# A helical minibinder against a Myxococcota DUF4345 protein

The binder covered a largely helical, hydrophobic surface on a DUF4345 domain-containing protein from Myxococcota. Leucine, valine, alanine, phenylalanine and tryptophan side chains formed the floor of this site, with a histidine, an arginine and a lysine along one rim. The starting design, a 68-residue minibinder, laid two helices across it.

Target sequence: MKPPHIAPLSQGLFYVATGLWPIIHLRSFEKVTGPKVDKWLVRTFGGLVAAVGATLIVGSLDKRPSRALRVLGIGSALALGAADLIYSLRGRISKAYLGDAAAEGAIAAAWALTRN

Starting binder: QLSPEIRSVVTGVADFMRSPVRGHFAANAPGGGEAAEKSAADEAEVLEPLDEIEEILFELMEEVERAA

Here is the predicted structure of the unmutated complex.
């Protein structure tokens, strides 16, 4: 069995975990990331993130990651990382999101190292 | 029966998520007594859902491997 592609597998598992977290137990999620005003929106976004994560997991098992998977992986990491930086530095969301920004940067870098 | 590589990635992701939680409670740990017990309970309340998520990740990967 060939080993899975680590960048999309790690990103996918992280997204499924973080997407499901507010759905399963919003209170603990809020303790880490700060209180949420529109809780239905948080859960809806979590479901979408989990779906992206599931796609990344499945694609990580393919012989070679597709171009579409690469766009999704890098694109979602940059979108989330940029939002984390902009809004946490503006004081609109918890500074805990700076931790996610670092993770998203590492994910994007990992994709760059797996080009071919 | 997950491969060691996949098992390692699942545990790695879960531990990465636990790390800032443990760091926060360690940095704010009271010196002892009832405050220390309450702080430990608060930490457990955050870590318990993460344990549940890790089990979900294991179950998901087992299903993905079976379907592959």
């Amino acid at each position: 069995m060939k080993p899975p592609h680590i960048a999309p597998l790690s990103q996918g598992l992280f997204y499924v975990a973080t997407g499901l977290w507010p759905i399963i137990h919003l209170r603990s999620f809020e303790k880490v990331t700060g209180p949420k005003v529109d809780k239905w929106l948080v859960r809806t976004f979590g479901g979408l993130v989990a779906a992206v994560g599931a796609t990344l997991i499945v694609g990580s098992l393919d012989k070679r990651p597709s171009r579409a998977l690469r766009v999704l992986g890098i694109g979602s990491a940059l979108a989330l990382g940029a939002a984390d930086l902009i809004y946490s530095l503006r004081g609109r969301i918890s500074k805990a999101y700076l931790g996610d920004a670092a993770a998203e940067g590492a994910i994007a870098a990992a994709w760059a190292l797996t080009r071919n | 029966q997950l491969s060691p590589e996949i098992r390692s990635v699942v545990t790695g992701v879960a531990d990465f998520m636990r790390s800032p939680v443990r760091g926060h409670f360690a940095a704010n740990a009271p010196g002892g007594g009832e405050a220390a017990e309450k702080s430990a309970a608060d930490e457990a309340e955050v870590l318990e859902p993460l344990d549940e998520i890790e089990e979900i990740l294991f179950e998901l990967m087992e299903e993905v491997e079976r379907a592959a």

Nothing was measured in the lab: the structures were computed, and each effect was judged from a prediction of the interface. Every candidate was made from the best design so far, the baseline, and compared with it.

## The hydrophobic floor and its margin

The first candidate combined L57W and L60M on the binder's helix 2, which appeared to impair predicted binding severely. Binder L57 had rested on target L13, V16 and A17, and binder L60 on target V16. The mutant could not be placed reliably, so its contacts are unknown. Tryptophan may have been too bulky, but the two mutations were not separated.

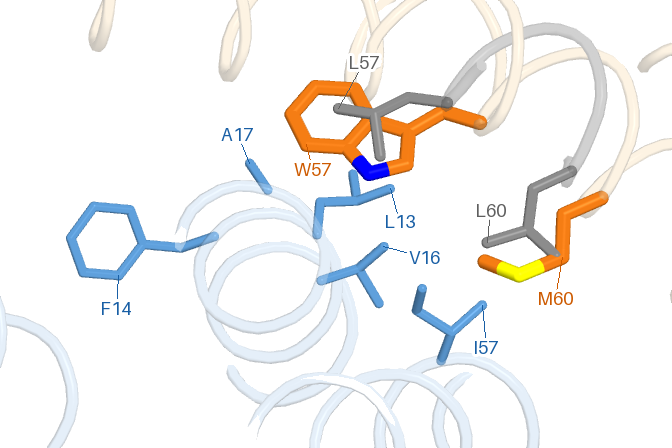
Close-up of L57W and L60M with target L13, F14, V16, A17 and I57; old side chains are gray, new ones orange and target residues blue. Dashes in these pictures mark polar contacts in a single prediction; the text goes by what most predictions agree on, which may be fewer bonds.

V13A, on helix 1, seemed to diminish modelled affinity sharply. The valine had nestled against target L13 and F14, and with alanine no dependable binding arrangement emerged. Removing its methyl groups probably left a hollow in the interface.

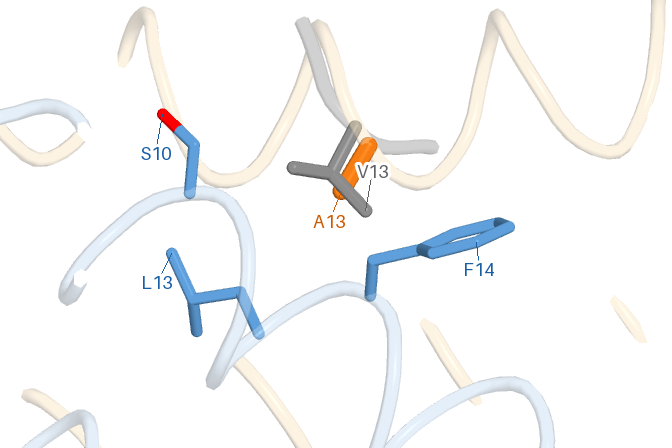
V13A with target S10, L13 and F14.

The bottom line on I6K was that predicted binding was essentially unaffected. Binder I6 only grazed target P4 and L9, and the lysine similarly brushed target L9 and L61. This marginal position apparently had room for a charge. The starting design remained the baseline.

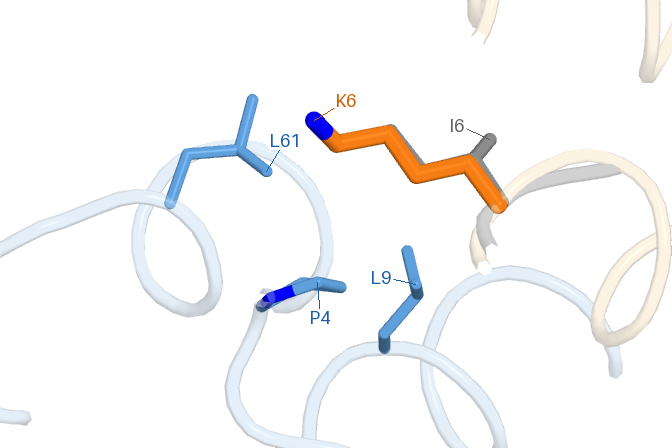
I6K with target P4, L9 and L61.

Against the baseline, the I53T variant lost heavily on computed affinity. The isoleucine, on helix 2, had touched target A17 and W21, whereas threonine reached only A17. New contacts from binder E45 to target H25 and binder V46 to target S28 did not compensate. A smaller, more polar side chain was presumably a poor partner for the tryptophan ring.

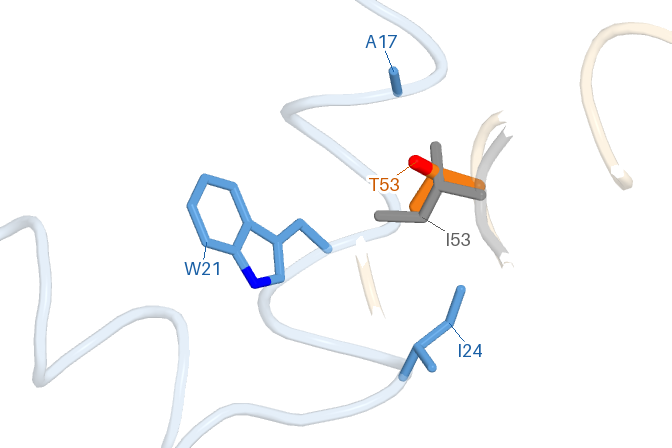
I53T with target A17, W21 and I24.

V13Q weakened predicted affinity, plainly but less drastically than alanine had. The glutamine kept target L13 but met S10 in place of F14, and binder V9 lost touch with target S10. Glutamine may have filled some of the space without supplying the nonpolar surface that phenylalanine favors.

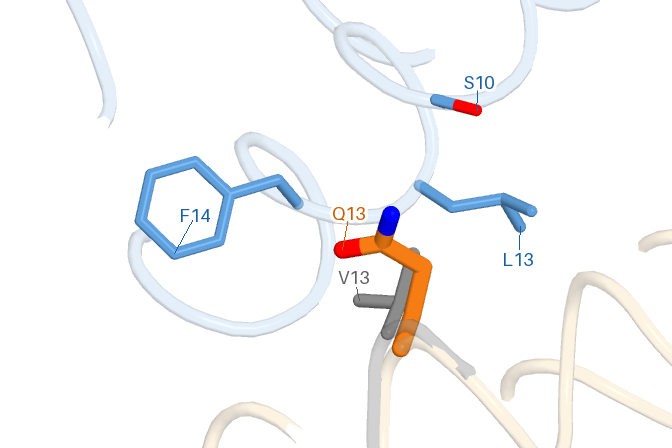
V13Q with target S10, L13 and F14.

## The rim around target H25 and K31

The pair H24F and P49A appeared to improve predicted binding. Binder H24, on helix 1, had no consistent partner, while the phenylalanine lightly touched target K31. On helix 2, alanine lay against target H25 just as proline had. Nearby, binder D42 met target K31, binder V46 traded that lysine for target S28, and binder K38 came close to its like charge.

Replacing proline may have steadied the helix, and phenylalanine offered more hydrophobic surface, but neither was tested alone. Both mutations were carried into the new baseline.

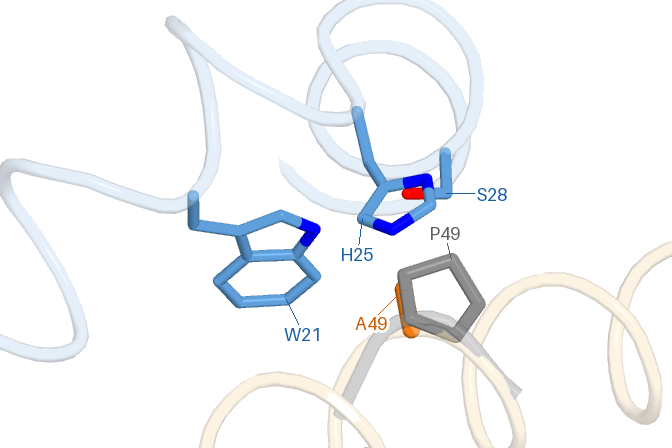
P49A with target W21, H25 and S28.

## The floor from target L13 to W21

V13A, tried on this baseline, seemed to reduce modelled affinity greatly. The alanine lost target F14 and scarcely reached L13. Binder F24 gained target V32 and A96, to no avail, which supported the idea that position 13 needed valine's bulk.

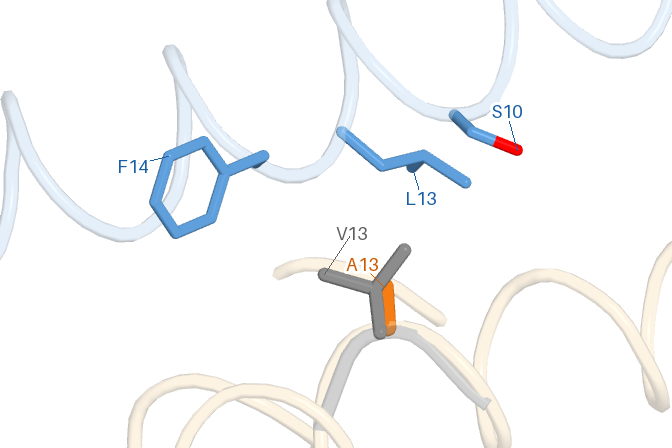
V13A with target S10, L13 and F14.

For I53K, the prediction was far poorer binding. The mutant had no trustworthy placement to compare with isoleucine's fit against target A17 and W21. Burying a charge there would be costly and, taken with threonine, the result suggested a need for a substantial nonpolar side chain.

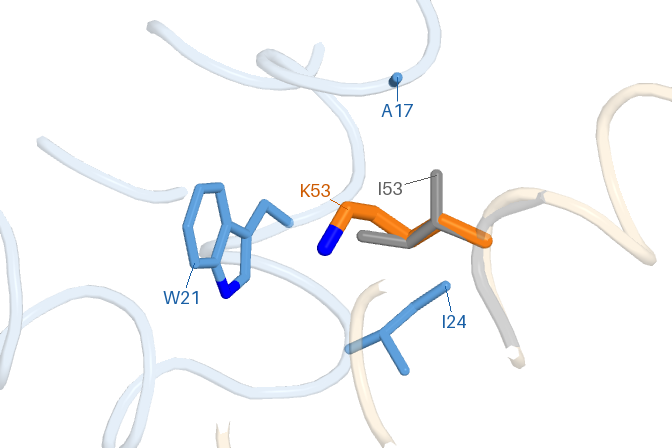
I53K with target A17, W21 and I24.

The candidate carrying L57F and V64I fell far behind the baseline in computed affinity. Binder L57 had sat on target L13, V16 and A17, and binder V64 on target I57, but the mutant's position was too uncertain to read. Both candidates with an aromatic at binder position 57 had now fared badly, hinting at limited room, although each carried a second mutation.

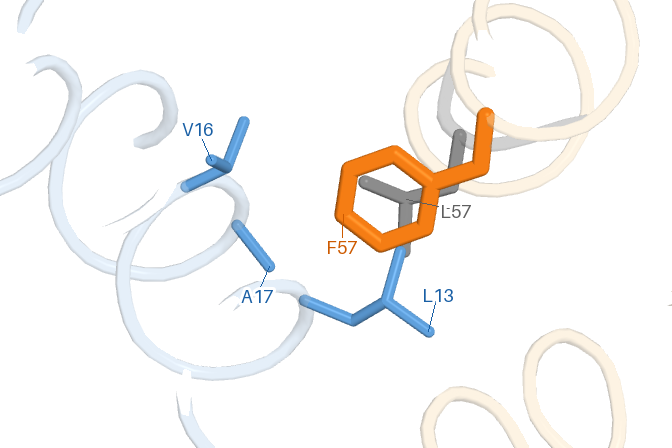
L57F with target L13, V16 and A17.

## Along helix 2

A44E left predicted affinity about as it was. Neither alanine nor glutamate made lasting contact with the target, so the added charge probably faced solvent. The mutation was not kept.

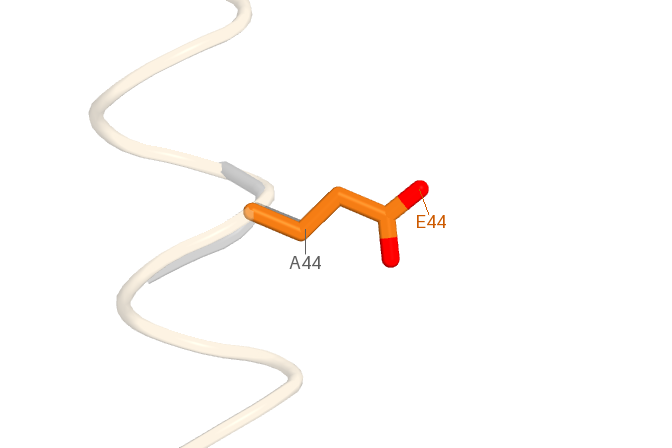
A44E, with no target residue close enough to be drawn.

Together, V46T and L50E appeared to damage predicted binding badly. Binder V46 had fitted against target W21, S28 and V32, and binder L50 against W21. Both replacements merely skimmed those partners. Placing a hydroxyl and a carboxylate beside the tryptophan likely spoiled its hydrophobic cover, though each mutation's share is unknown.

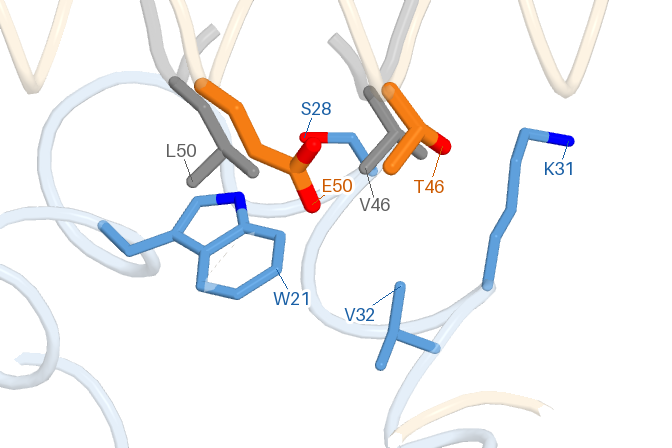
V46T and L50E with target W21, S28, K31 and V32.

E65M seemed to enhance modelled affinity. Near the end of helix 2, the glutamate had no stable partner, whereas methionine settled against target L61. Its flexible, nonpolar chain plausibly extended the hydrophobic interface, and the mutation joined the baseline.

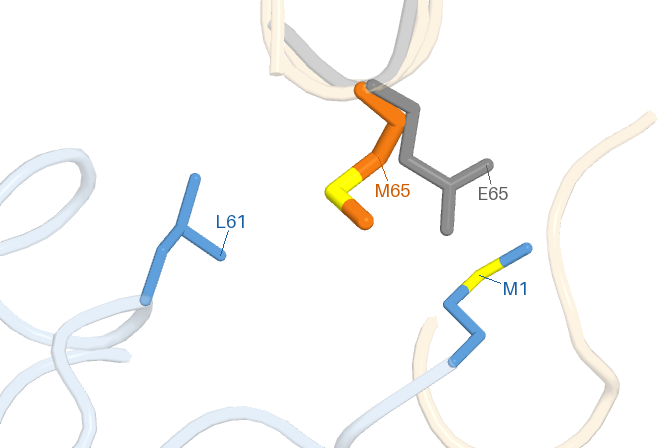
E65M with target M1 and L61.

With E45F, predicted binding came out much the same. The glutamate had formed salt bridges with target R27 and K31, while phenylalanine lay against R27, S28 and K31. Contact with the long stems of the basic residues may have offset the lost charge pairing. The baseline kept E45.

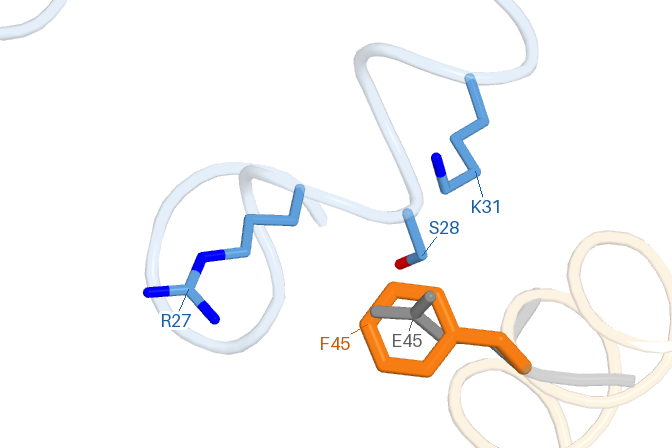
E45F with target R27, S28 and K31.

## The flank from target V32 to A103

The P20M variant beat the baseline on computed affinity. The proline, on helix 1, had no regular contact, but methionine reached target G99. Binder F24 also engaged target V32 and A96, and binder V13 gained target S10. Glycine leaves an open patch that a long side chain can cover, and removing proline may also have let the helix seat better. P20M was carried forward.

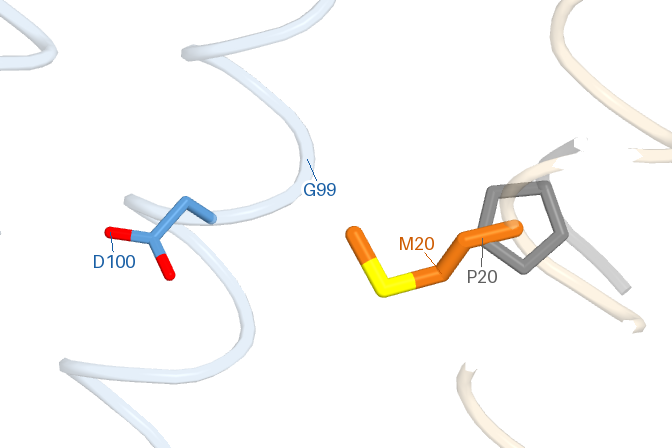
P20M with target G99 and D100.

V46L weakened predicted affinity by a wide margin. Leucine retained target W21 and S28 but lost V32, and binder M17 came away from target W21. Other contacts at target S10 and K31 also loosened. The longer side chain may have wedged the surfaces apart, suggesting that shape mattered here as well as hydrophobicity.

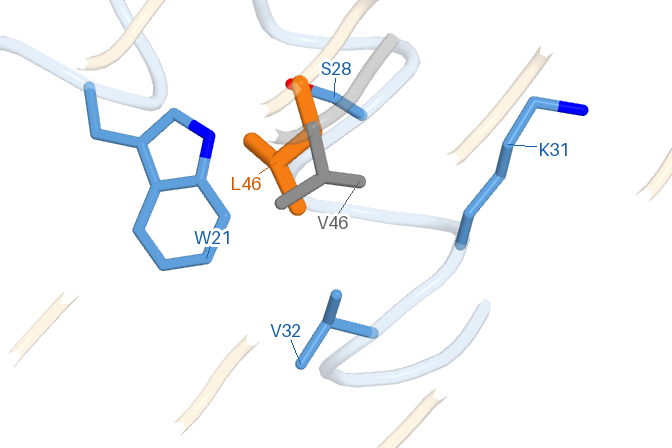
V46L with target W21, S28, K31 and V32.

F16M appeared to have no real effect on predicted binding. The binder's phenylalanine had touched target F14 and A103, and methionine kept only F14, so the A103 contact seemed dispensable. The baseline retained F16.

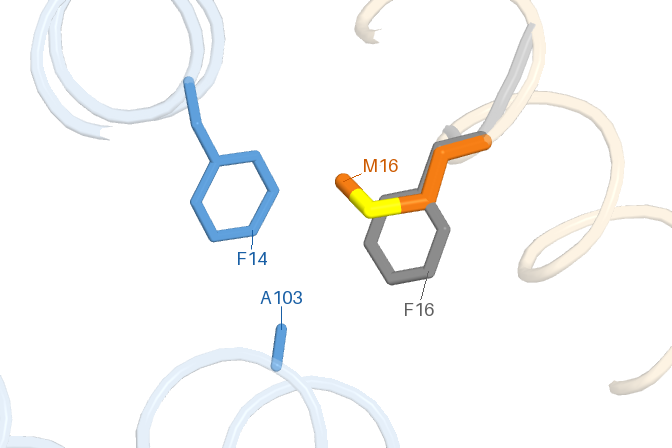
F16M with target F14 and A103.

## The whole interface

The best design carried P20M, H24F, P49A and E65M. It was predicted to bind far better than the starting design, with a confidently modelled interface.

Final binder: QLSPEIRSVVTGVADFMRSMVRGFFAANAPGGGEAAEKSAADEAEVLEALDEIEEILFELMEEVMRAA

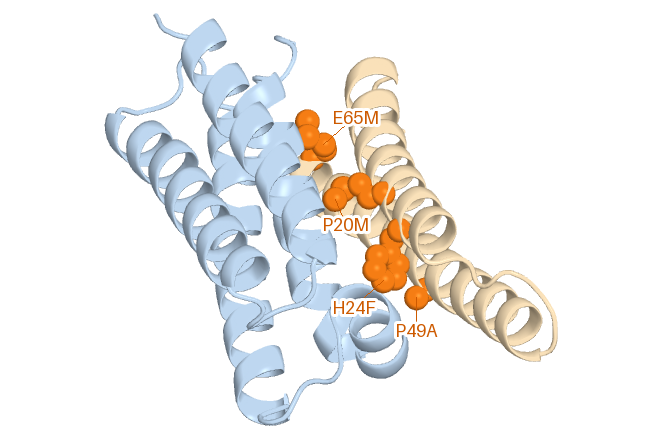
The final complex, with the target pale blue, the binder pale orange and the side chains that differ from the start shown as orange spheres.

The predictions favor a closely fitted, aliphatic core on the binder: V13 against target L13 and F14, I53 against target A17 and W21, and V46 against target W21, S28 and V32. Leucines at binder positions 50 and 57 also look worth keeping, on the weaker evidence of paired mutations.

Around that core, they favor methionines at binder positions 20 and 65, reaching target G99 and L61, along with F24 and A49 as a pair. Binder positions 6, 16, 44 and 45 tolerated the substitutions tried, and the basic rim accepted either glutamate or phenylalanine at position 45. The predictions argue against shrinking V13, putting polar or charged groups on the hydrophobic floor, lengthening V46 and, more tentatively, placing an aromatic ring at binder position 57.